# Nanobody substitutions against NUDT18

The target is zebrafish 8-oxo-dGDP phosphatase NUDT18.

Target sequence: MDSQSSILEENLEKILRGEGLEFDSVAEQVDPVTLRKNVCYIVGAVIFNSKEEVLMVQEAKRECYGRWYLPAGRMEECESILEALQREVREEAGIDCQPITLLLVQEQGPRWVRFIFLAEETGGSLKTTAEADDESLQAHWWDRKSPLPLRAHDILSLIDAGLKYRRNPWFPVTQPVDFPCHVVCQRLFLTFISSRADADDRLWLLMSNNNTSHHPRLPIVVSFRTYISKAVSKLIEDCMPSSYISVHIRGILGVQHNGRIPGKTDGICFNTLVLLENTEEGAEIGSPPSLETDCYRWQEVTNQGLKAKIIERIKDGSVLPFQSL

Starting nanobody, numbered sequentially: QVQLQESGGGLVQAGGSLRLSCTTSGRTFSSYAFSWFRQAPGEEREFVGAISWSGGSTDYADSVKGRFTISRDNAKNTFYLQMNSLKTEDTAVYYCAAGSSPDYLSEFWDELTMYDYWGQGTQVTVSS

Predicted structure:
Amino acid sequence: MDSQSSILEENLEKILRGEGLEFDSVAEQVDPVTLRKNVCYIVGAVIFNSKEEVLMVQEAKRECYGRWYLPAGRMEECESILEALQREVREEAGIDCQPITLLLVQEQGPRWVRFIFLAEETGGSLKTTAEADDESLQAHWWDRKSPLPLRAHDILSLIDAGLKYRRNPWFPVTQPVDFPCHVVCQRLFLTFISSRADADDRLWLLMSNNNTSHHPRLPIVVSFRTYISKAVSKLIEDCMPSSYISVHIRGILGVQHNGRIPGKTDGICFNTLVLLENTEEGAEIGSPPSLETDCYRWQEVTNQGLKAKIIERIKDGSVLPFQSL
Amino acid sequence: QVQLQESGGGLVQAGGSLRLSCTTSGRTFSSYAFSWFRQAPGEEREFVGAISWSGGSTDYADSVKGRFTISRDNAKNTFYLQMNSLKTEDTAVYYCAAGSSPDYLSEFWDELTMYDYWGQGTQVTVSS
């Protein structure tokens, strides 16, 4: 195995562990995104006390005044995603928190993203009505059973996901990692599994052909005016247009962001796990779909340990979920 | 695949009134939230107001509250901005915008990123 294959395998292991990678270059014609101008990032927290009551805040905003919701708010300039979460929980609820894991990533419109976290209380004290301000009126632990006038009911499924994760995690702890990115994009862990009745599965990854690269790289798709799922589908349509392919976006392996330089590092890179399946009836498939471009190539994963890890994440669905709203 | 077209801009004296219209084409209109933004020369684009897909919820910038009213007519695929008691400070290009926006995201209606589709704008000039 040559040094390029060893580097690839090491990088794949890092992505699977959620450690991230230095951001790969994209076409130089892509302008950086800017927080508050063309992207808006939201953080929200699910926090339980020892009685499994959930932390709720009473809204002070004019459109939902006096209604209750999870602690949530906009990320501000020069913050990491985790810093924004901790600031919002402190400002709205008076509580210090430690993030445990992302539970869900949501997106709407061109560049709106919401990060929902499971977190734990580490200090502070609940905000009282005497401390009411423009951020919130007060905070309270809710038993999830007593009547409470909710701002909206979308949070009920988020609270349930938080409870399930606490009791029996079904994907590895996944938190944003501190890597700069200038655009909203996805690094694609795009897989094809070749299954035969009498043989072990074979696993293939889609790789970029990059004339300036000394080692293979995973594809990057930039999300300008499309939802995450649409950007992946467009790549498939462009490079495999004549194939009968079912595209399954499994979820997110990791999130990279740091936000340190407004207008230059306001982007996010999602490391996205994708499974392609052949839908052509009756064919035994020994190799991946034909590529109608030189921009990409298929690479078989021959390291048995790495192959087993990747296949497990695909088949068990052990990845951070995402949702287009 | 939604196209938005503003109309009704023009010149009006301070204290006067003007009604802007935004007509849509393409997909069924009833699944979108709608907003008006405005931009004066040398300024950033500013939120004016928004209306929910149902028409039951509205929100307005403080600078226009009580003077401006947003409404929609789903049968005509049109929504409106009624501007009363106009001031010279209201002079701007007015844009309509549309996006899929559930009511629980209403606190973010003032964010440009909530809207997938934009009109080309119509000029409103308020003379003293």
């Amino acid at each position: 195995m040559d040094s390029q294959s060893s580097i690839l395998e090491e990088n794949l292991e890092k992505i699977l562990r959620g450690e991230g990678l230095e951001f790969d270059s994209v076409a130089e014609q892509v302008d950086p995104v800017t927080l508050r101008k063309n992207v808006c990032y939201i953080v929200g927290a699910v926090i339980f006390n020892s009685k499994e009551e959930v932390l709720m805040v009473q809204e002070a905003k004019r459109e939902c005044y006096g209604r209750w919701y999870l602690p949530a708010g906009r990320m501000e300039e020069c913050e990491s995603i985790l810093e924004a979460l901790q600031r919002e929980v402190r400002e709205e609820a008076g509580i210090d928190c430690q993030p445990i894991t992302l539970l869900l990533v949501q997106e709407q419109g061109p560049r709106w993203v919401r990060f929902i976290f499971l977190a734990e209380e580490t200090g502070g004290s609940l905000k009282t009505t005497a401390e009411a301000d423009d951020e919130s009126l007060q905070a309270h632990w809710w038993d999830r059973k007593s009547p409470l006038p909710l701002r909206a009911h979308d949070i009920l499924s988020l609270i349930d996901a938080g409870l399930k994760y606490r009791r029996n995690p079904w994907f590895p702890v996944t938190q944003p990692v501190d890597f700069p990115c200038h655009v909203v994009c996805q690094r694609l862990f795009l897989t094809f599994i070749s299954s035969r009745a009498d043989a072990d599965d074979r696993l293939w990854l889609l790789m970029s052909n990059n004339n300036t690269s000394h080692h293979p790289r995973l594809p990057i798709v930039v999300s300008f005016r499309t939802y995450i799922s649409k950007a992946v589908s467009k790549l498939i349509e462009d490079c495999m247009p004549s194939s009968y392919i079912s595209v399954h976006i499994r979820g997110i392996l990791g999130v990279q962001h740091n936000g340190r330089i407004p207008g230059k590092t306001d982007g996010i890179c999602f490391n996205t796990l994708v499974l392609l399946e052949n839908t052509e009836e009756g064919a035994e498939i020994g190799s991946p779909p034909s590529l109608e471009t030189d921009c990409y190539r298929w690479q078989e994963v021959t390291n048995q340990g790495l192959k087993a890890k990747i296949i497990e994440r695909i088949k068990d669905g052990s990845v951070l979920p995402f949702q287009s709203l | 695949q939604v196209q938005l077209q503003e109309s009704g801009g023009g010149l009006v004296q301070a204290g006067g009134s003007l009604r802007l219209s935004c007509t849509t084409s393409g997909r069924t209109f009833s699944s979108y939230a709608f907003s008006w933004f405005r931009q004066a020369p040398g300024e950033e684009r500013e939120f004016v107001g928004a209306i929910s897909w149902s028409g039951g919820s509205t929100d307005y910038a403080d600078s226009v509250k009580g003077r401006f009213t947003i409404s929609r007519d789903n049968a005509k695929n049109t929504f409106y901005l009624q501007m009363n008691s106009l001031k010279t400070e209201d002079t701007a290009v007015y844009y309509c915008a549309a996006g899929s926006s559930p009511d629980y995201l209403s606190e973010f209606w003032d964010e440009l990123t909530m809207y997938d589709y934009w009109g080309q704008g119509t000029q409103v000039t308020v003379s003293s």

All structures and binding outcomes here are computed predictions, not experimental measurements.

## Variant 1

Problem: The starting nanobody, our first template, has no reliable placement on the target. What does L105F+F108I in CDR3 do?

Solution: Predicted binding stays equally poor. Rearranging these hydrophobic side chains leaves the placement unresolved.

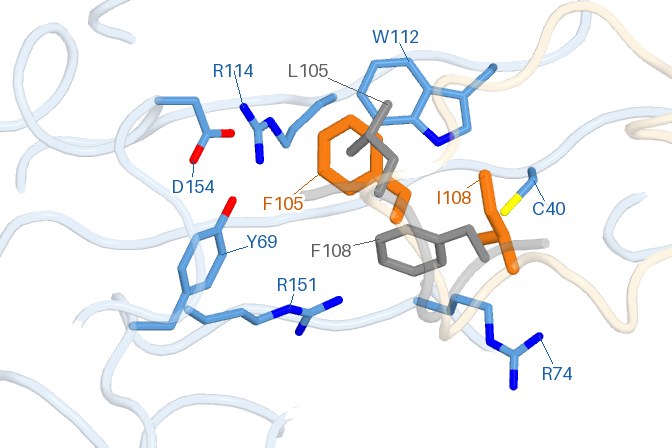
L105F+F108I, with old side chains gray, new ones orange, and target residues including W112 and R114 blue. Each close-up shows one of several predicted models, with close polar atoms joined by dashes; the discussion ignores those that don't recur across predictions.

## Variant 2

Problem: With the old contacts unknown, how does S106A+F108Y+M114V in CDR3 fare?

Solution: It is predicted to bind just as poorly, still without a defined interface. The template stays.

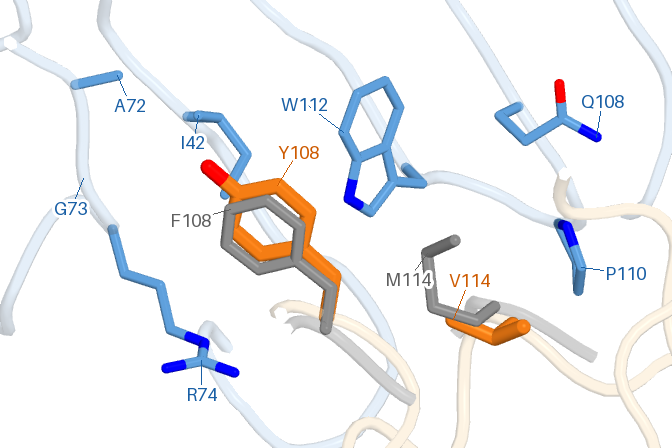
F108Y+M114V with target I42, R74 and W112.

## Variant 3

Problem: What happens with F108Y+M114L, leaving S106 in place?

Solution: This variant is predicted to bind better and becomes the template, although its placement remains uncertain. Variant 2 also had Y108, so the difference between them lies in leucine at 114, retaining S106, or both.

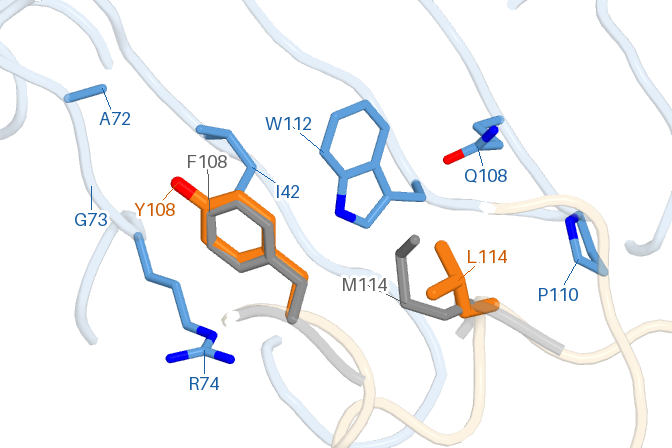
F108Y+M114L with target I42, R74 and W112.

## Variant 4

Problem: S101T+S106Y+L114S changes CDR3 residues whose partners are unknown. What follows?

Solution: The variant is predicted to bind worse and is dropped. No dependable contacts explain why.

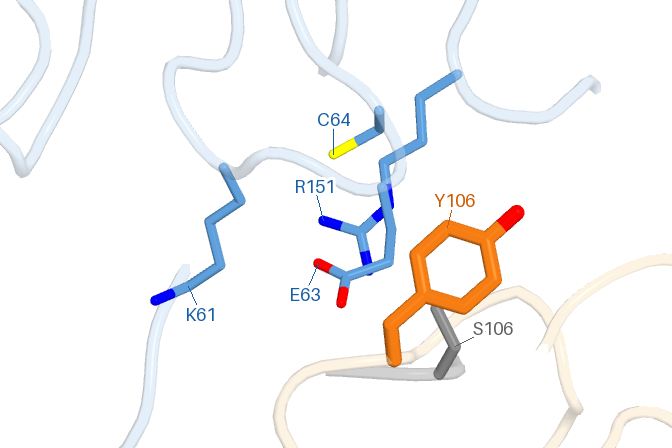
S106Y with target K61, E63, C64 and R151.

## Variant 5

Problem: How does S101T+L112Y+L114S, with the tyrosine farther along the loop, compare with the template?

Solution: It too is predicted to bind worse. Placement is unresolved, but the shared S101T and L114S are suspects.

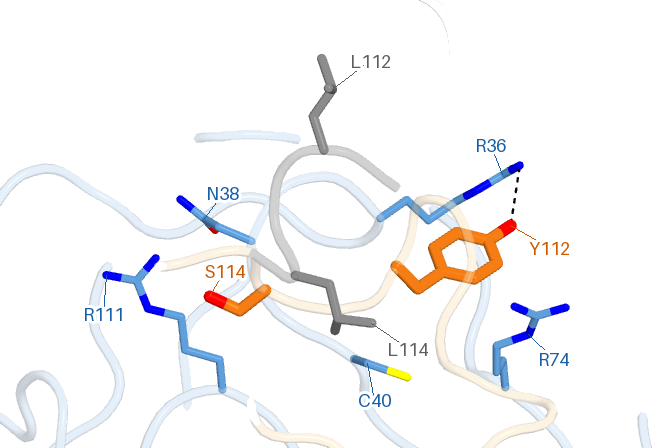
L112Y+L114S with target R36, N38 and R111, the old binder overlaid on the new pose.

## Variant 6

Problem: What does F34M+Y104W+L114S do, spanning CDR1 and CDR3 positions without established contacts?

Solution: Predicted binding is worse, and the template stays. L114S recurs, though no trustworthy interface reveals its role.

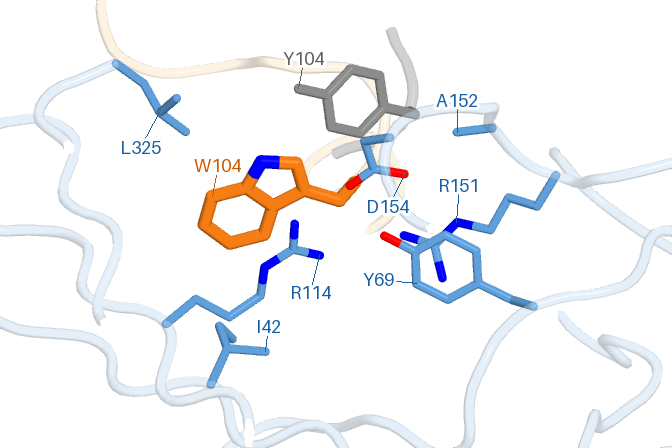
Y104W with target I42, R114, D154 and L325.

## Variant 7

Problem: S57K+D59Y+L114A alters CDR2 and CDR3, again with no known partners. What is the effect?

Solution: It is predicted to bind worse, with placement still unclear. Variants 4 to 7 all shrink L114, suggesting that its hydrophobic bulk matters, but none isolates that change.

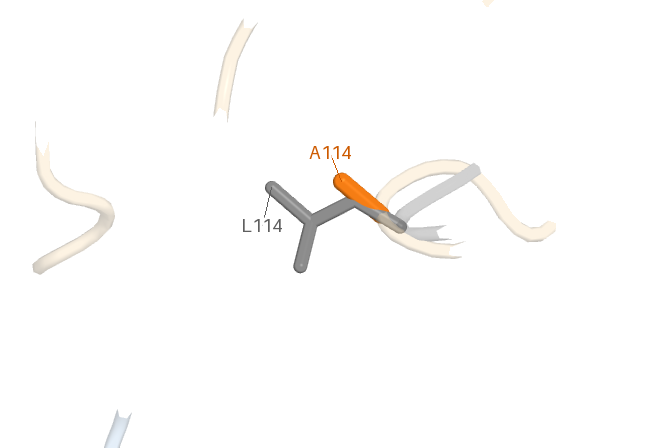
L114A, the old binder overlaid on the new pose, with no target residue near enough to draw.

## Variant 8

Problem: Neither L105 nor E107 in CDR3 has defined contacts. How does L105I+E107Y fare?

Solution: Worse binding is predicted, so the template is unchanged. Without a settled pose, the cause remains open.

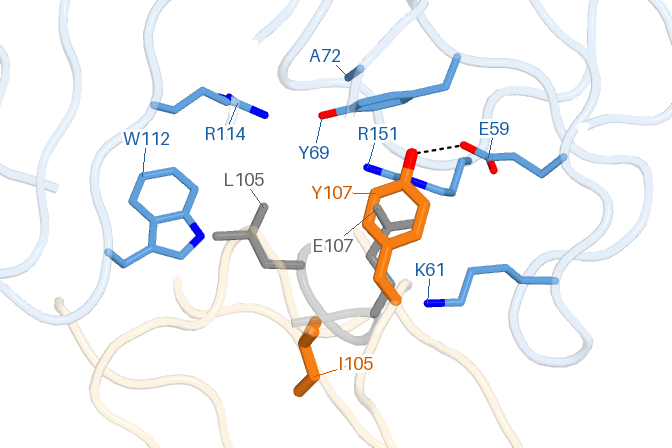
L105I+E107Y with target K61, W112 and R151.

## Variant 9

Problem: S100 in CDR3 likewise lacks known partners. What does S100R+E107Y do?

Solution: The pair is predicted to bind better and is carried forward. A defined pose emerges: R100 makes a backbone hydrogen bond with target Q108, while Y107 rests against target K61, C64 and R151. An aromatic ring plausibly suits the long lysine and arginine side chains, but variant 8 shows that Y107 does not guarantee a gain.

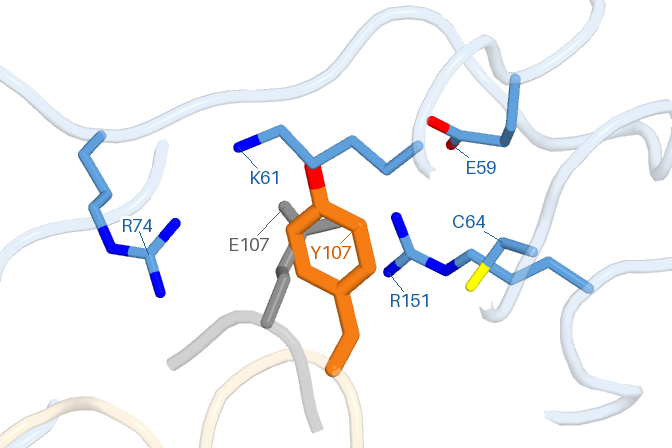
E107Y with target K61, C64 and R151.

## Variant 10

Problem: D59 in CDR2 lies near the similarly charged target E63, and Y108 contacts target I42 and W112. What comes of D59M+Y108E?

Solution: The variant is predicted to bind far worse and is discarded. Its pose becomes unreliable. Putting a charge against hydrophobic residues may outweigh any relief of repulsion, although losing D59 could also contribute.

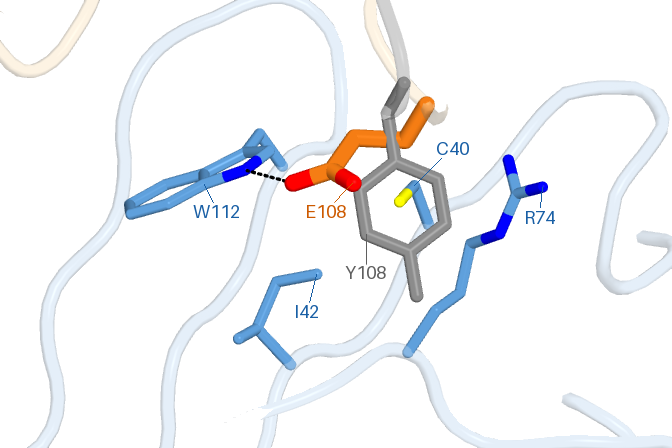
Y108E with target I42, R74 and W112, the old binder overlaid on the new pose.

## Variant 11

Problem: Framework K87 has no lasting target contact, while Y104 in CDR3 touches target D154. How does K87R+Y104W fare?

Solution: Predicted binding is about the same, and the template stays. W104 reaches target W112, R114, D154 and L325, while R87 finds no steady partner. Additions elsewhere include a salt bridge from D59 to target K61. More contacts need not mean a better prediction.

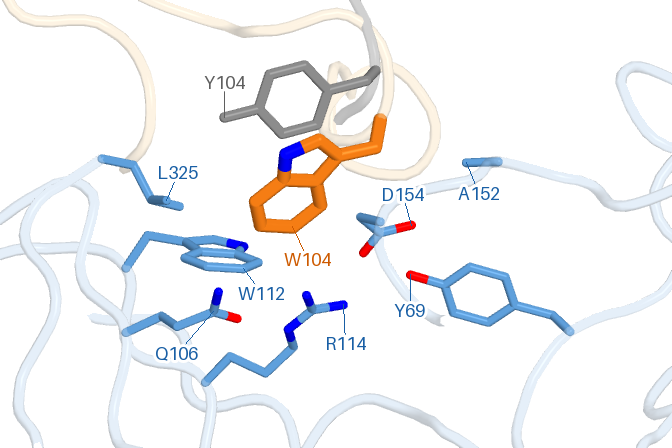
Y104W with target W112, R114, D154 and L325.

## Variant 12

Problem: T113 in CDR3 lies against target N38, V39 and C40. What does T113I do?

Solution: It is predicted to bind better and becomes the template. I113 keeps those neighbours and adds target R111 and W112. The larger, nonpolar side chain probably fills the space between this target loop and strand more fully.

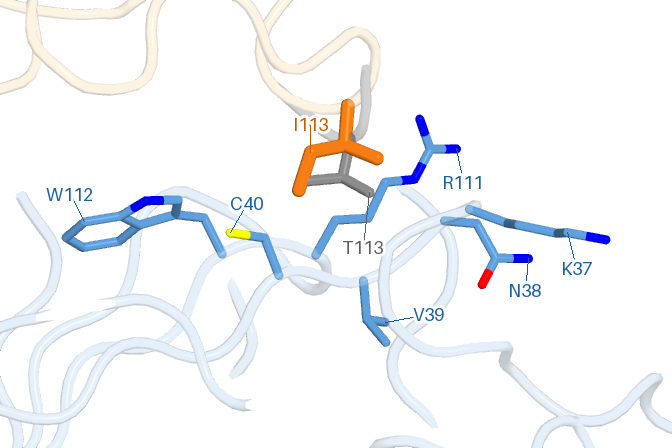
T113I with target N38, V39, C40, R111 and W112.

## Variant 13

Problem: Y104 now touches target D154 and L325. What is the effect of Y104W alone?

Solution: Better binding is predicted, and the substitution is kept. W104 nestles among target I42, Q106, E107, Q108, W112, R114 and L325. Backbone hydrogen bonds form from Y60 to target R62 and from I113 to target R111. Losses include R100's bond to target Q108 and D110's salt bridge to target R74.

The broad indole ring seems to suit this partly hydrophobic surface. Variants 6 and 11 included it without benefit, so its value apparently depends on the surrounding sequence.

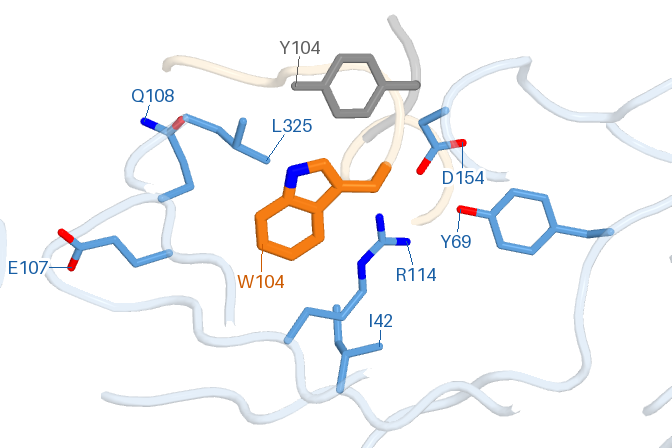
Y104W with target I42, E107, Q108, R114 and L325.

## Variant 14

Problem: S101 has no consistent partner, and L105 meets target Q108 and W112. What does S101L+L105I change?

Solution: The variant is predicted to bind about equally well and is not adopted. L101 only grazes target Q108, and I105 retains target W112. Backbone hydrogen bonds gained with target Q108 and R151 may offset links lost to target R62.

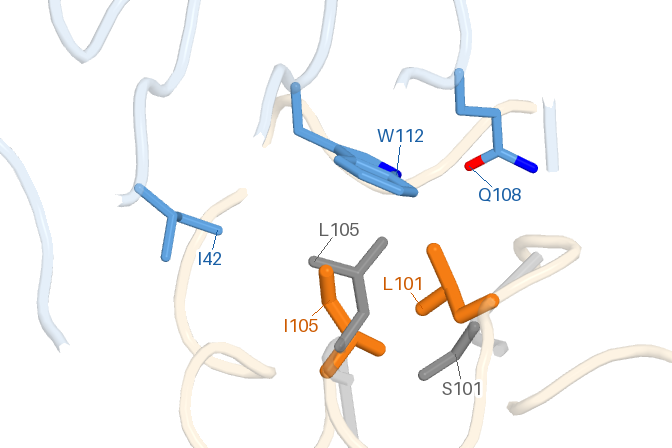
S101L+L105I with target I42, Q108 and W112.

## Variant 15

Problem: L105 contacts target Q108 and W112, L114 contacts that same tryptophan, and L112 has no stable partner. How does L105I+L112E+L114S fare?

Solution: Predicted binding is probably worse, so the template stands. I105 keeps its neighbours and E112 remains unengaged, but S114 merely brushes target R111 and W112. Reduced hydrophobic cover would fit variants 4 to 7, though the substitution is again not isolated.

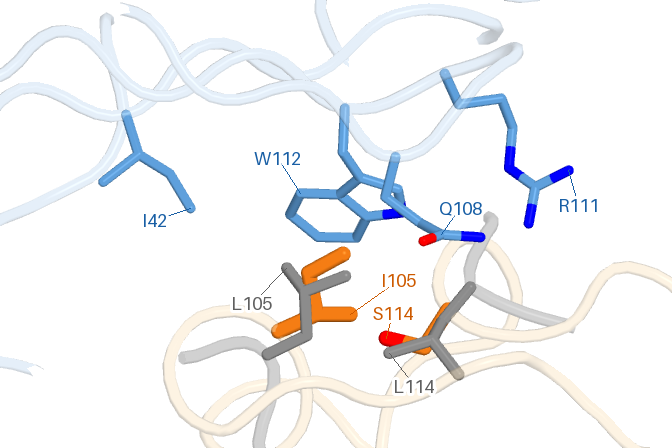
L105I+L114S with target Q108, R111 and W112.

## Variant 16

Problem: R27 in CDR1 makes no persistent contact, while L105 sits against target Q108 and W112. What follows from R27F+L105I?

Solution: It is predicted to bind far worse and is dropped. The pose becomes uncertain, which the old contacts do not explain. L105I is tolerated in variant 14, pointing tentatively to R27F or the combination.

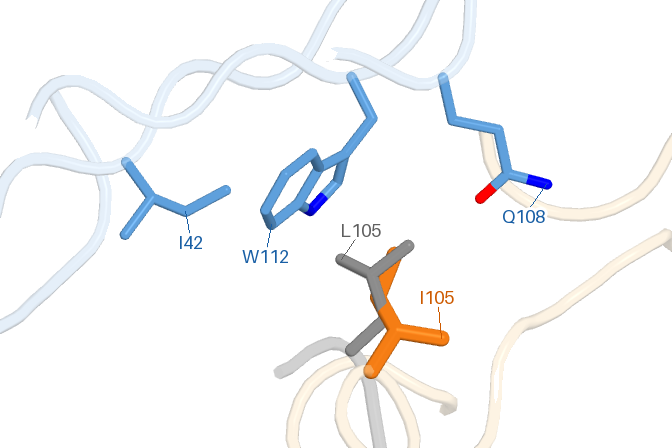
L105I with target I42, Q108 and W112.

## Variant 17

Problem: Neither F34 in CDR1 nor L112 in CDR3 steadily touches the target. What does F34M+L112E do?

Solution: Predicted binding is essentially unchanged, and the template stays. Neither new residue engages the target, which may explain the tolerance. Elsewhere, D103 gains contact with target D154, and D59 loses its salt bridge to target R62.

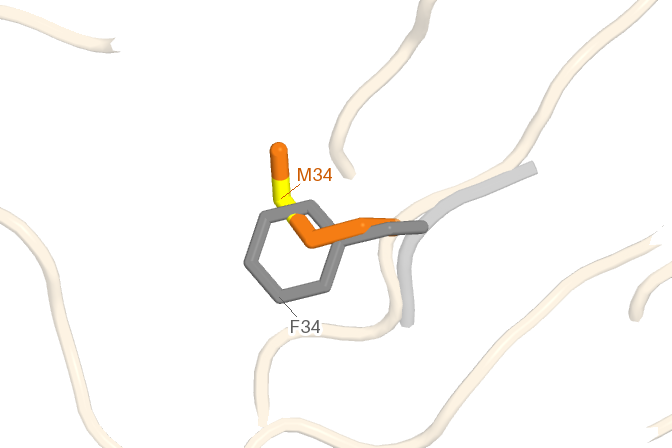
F34M, with no target residue near enough to draw.

## What the predictions favor

Variant 13 is the best design, carrying S100R+Y104W+E107Y+F108Y+T113I+M114L. It is predicted to bind far better than the start, with moderate confidence in its interface.

Final sequence: QVQLQESGGGLVQAGGSLRLSCTTSGRTFSSYAFSWFRQAPGEEREFVGAISWSGGSTDYADSVKGRFTISRDNAKNTFYLQMNSLKTEDTAVYYCAAGRSPDWLSYYWDELILYDYWGQGTQVTVSS

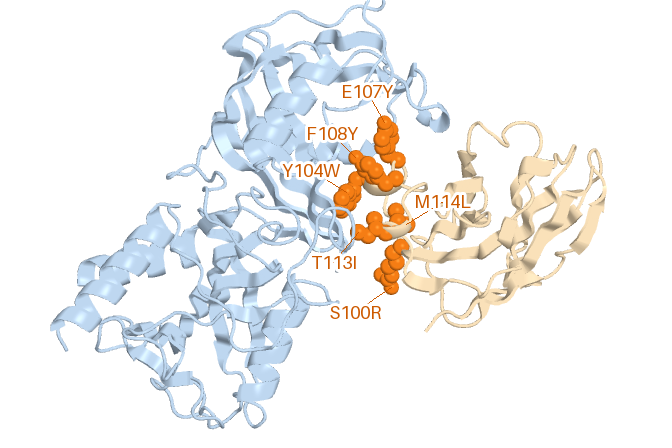
The final complex, with the target pale blue, the binder pale orange and substituted side chains as orange spheres.

The predictions favor an aromatic, hydrophobic CDR3 gathered around target W112. Tryptophan at binder position 104 and isoleucine at 113 have the clearest support, each improving its template as a lone substitution. Y108 against target I42 and W112, Y107 against target K61, C64 and R151, and L114 against target W112 are supported only in combinations, as is R100. The original L105 completes the cluster.

Acidic binder residues complement the surrounding positive charges: D59 and D62 pair with target R62, D110 with target K61, E111 with target R74, and D116 with target R111.

Variants with several substitutions argue against shrinking binder L114, putting a charge at 108 while removing D59, or combining R27F with L105I.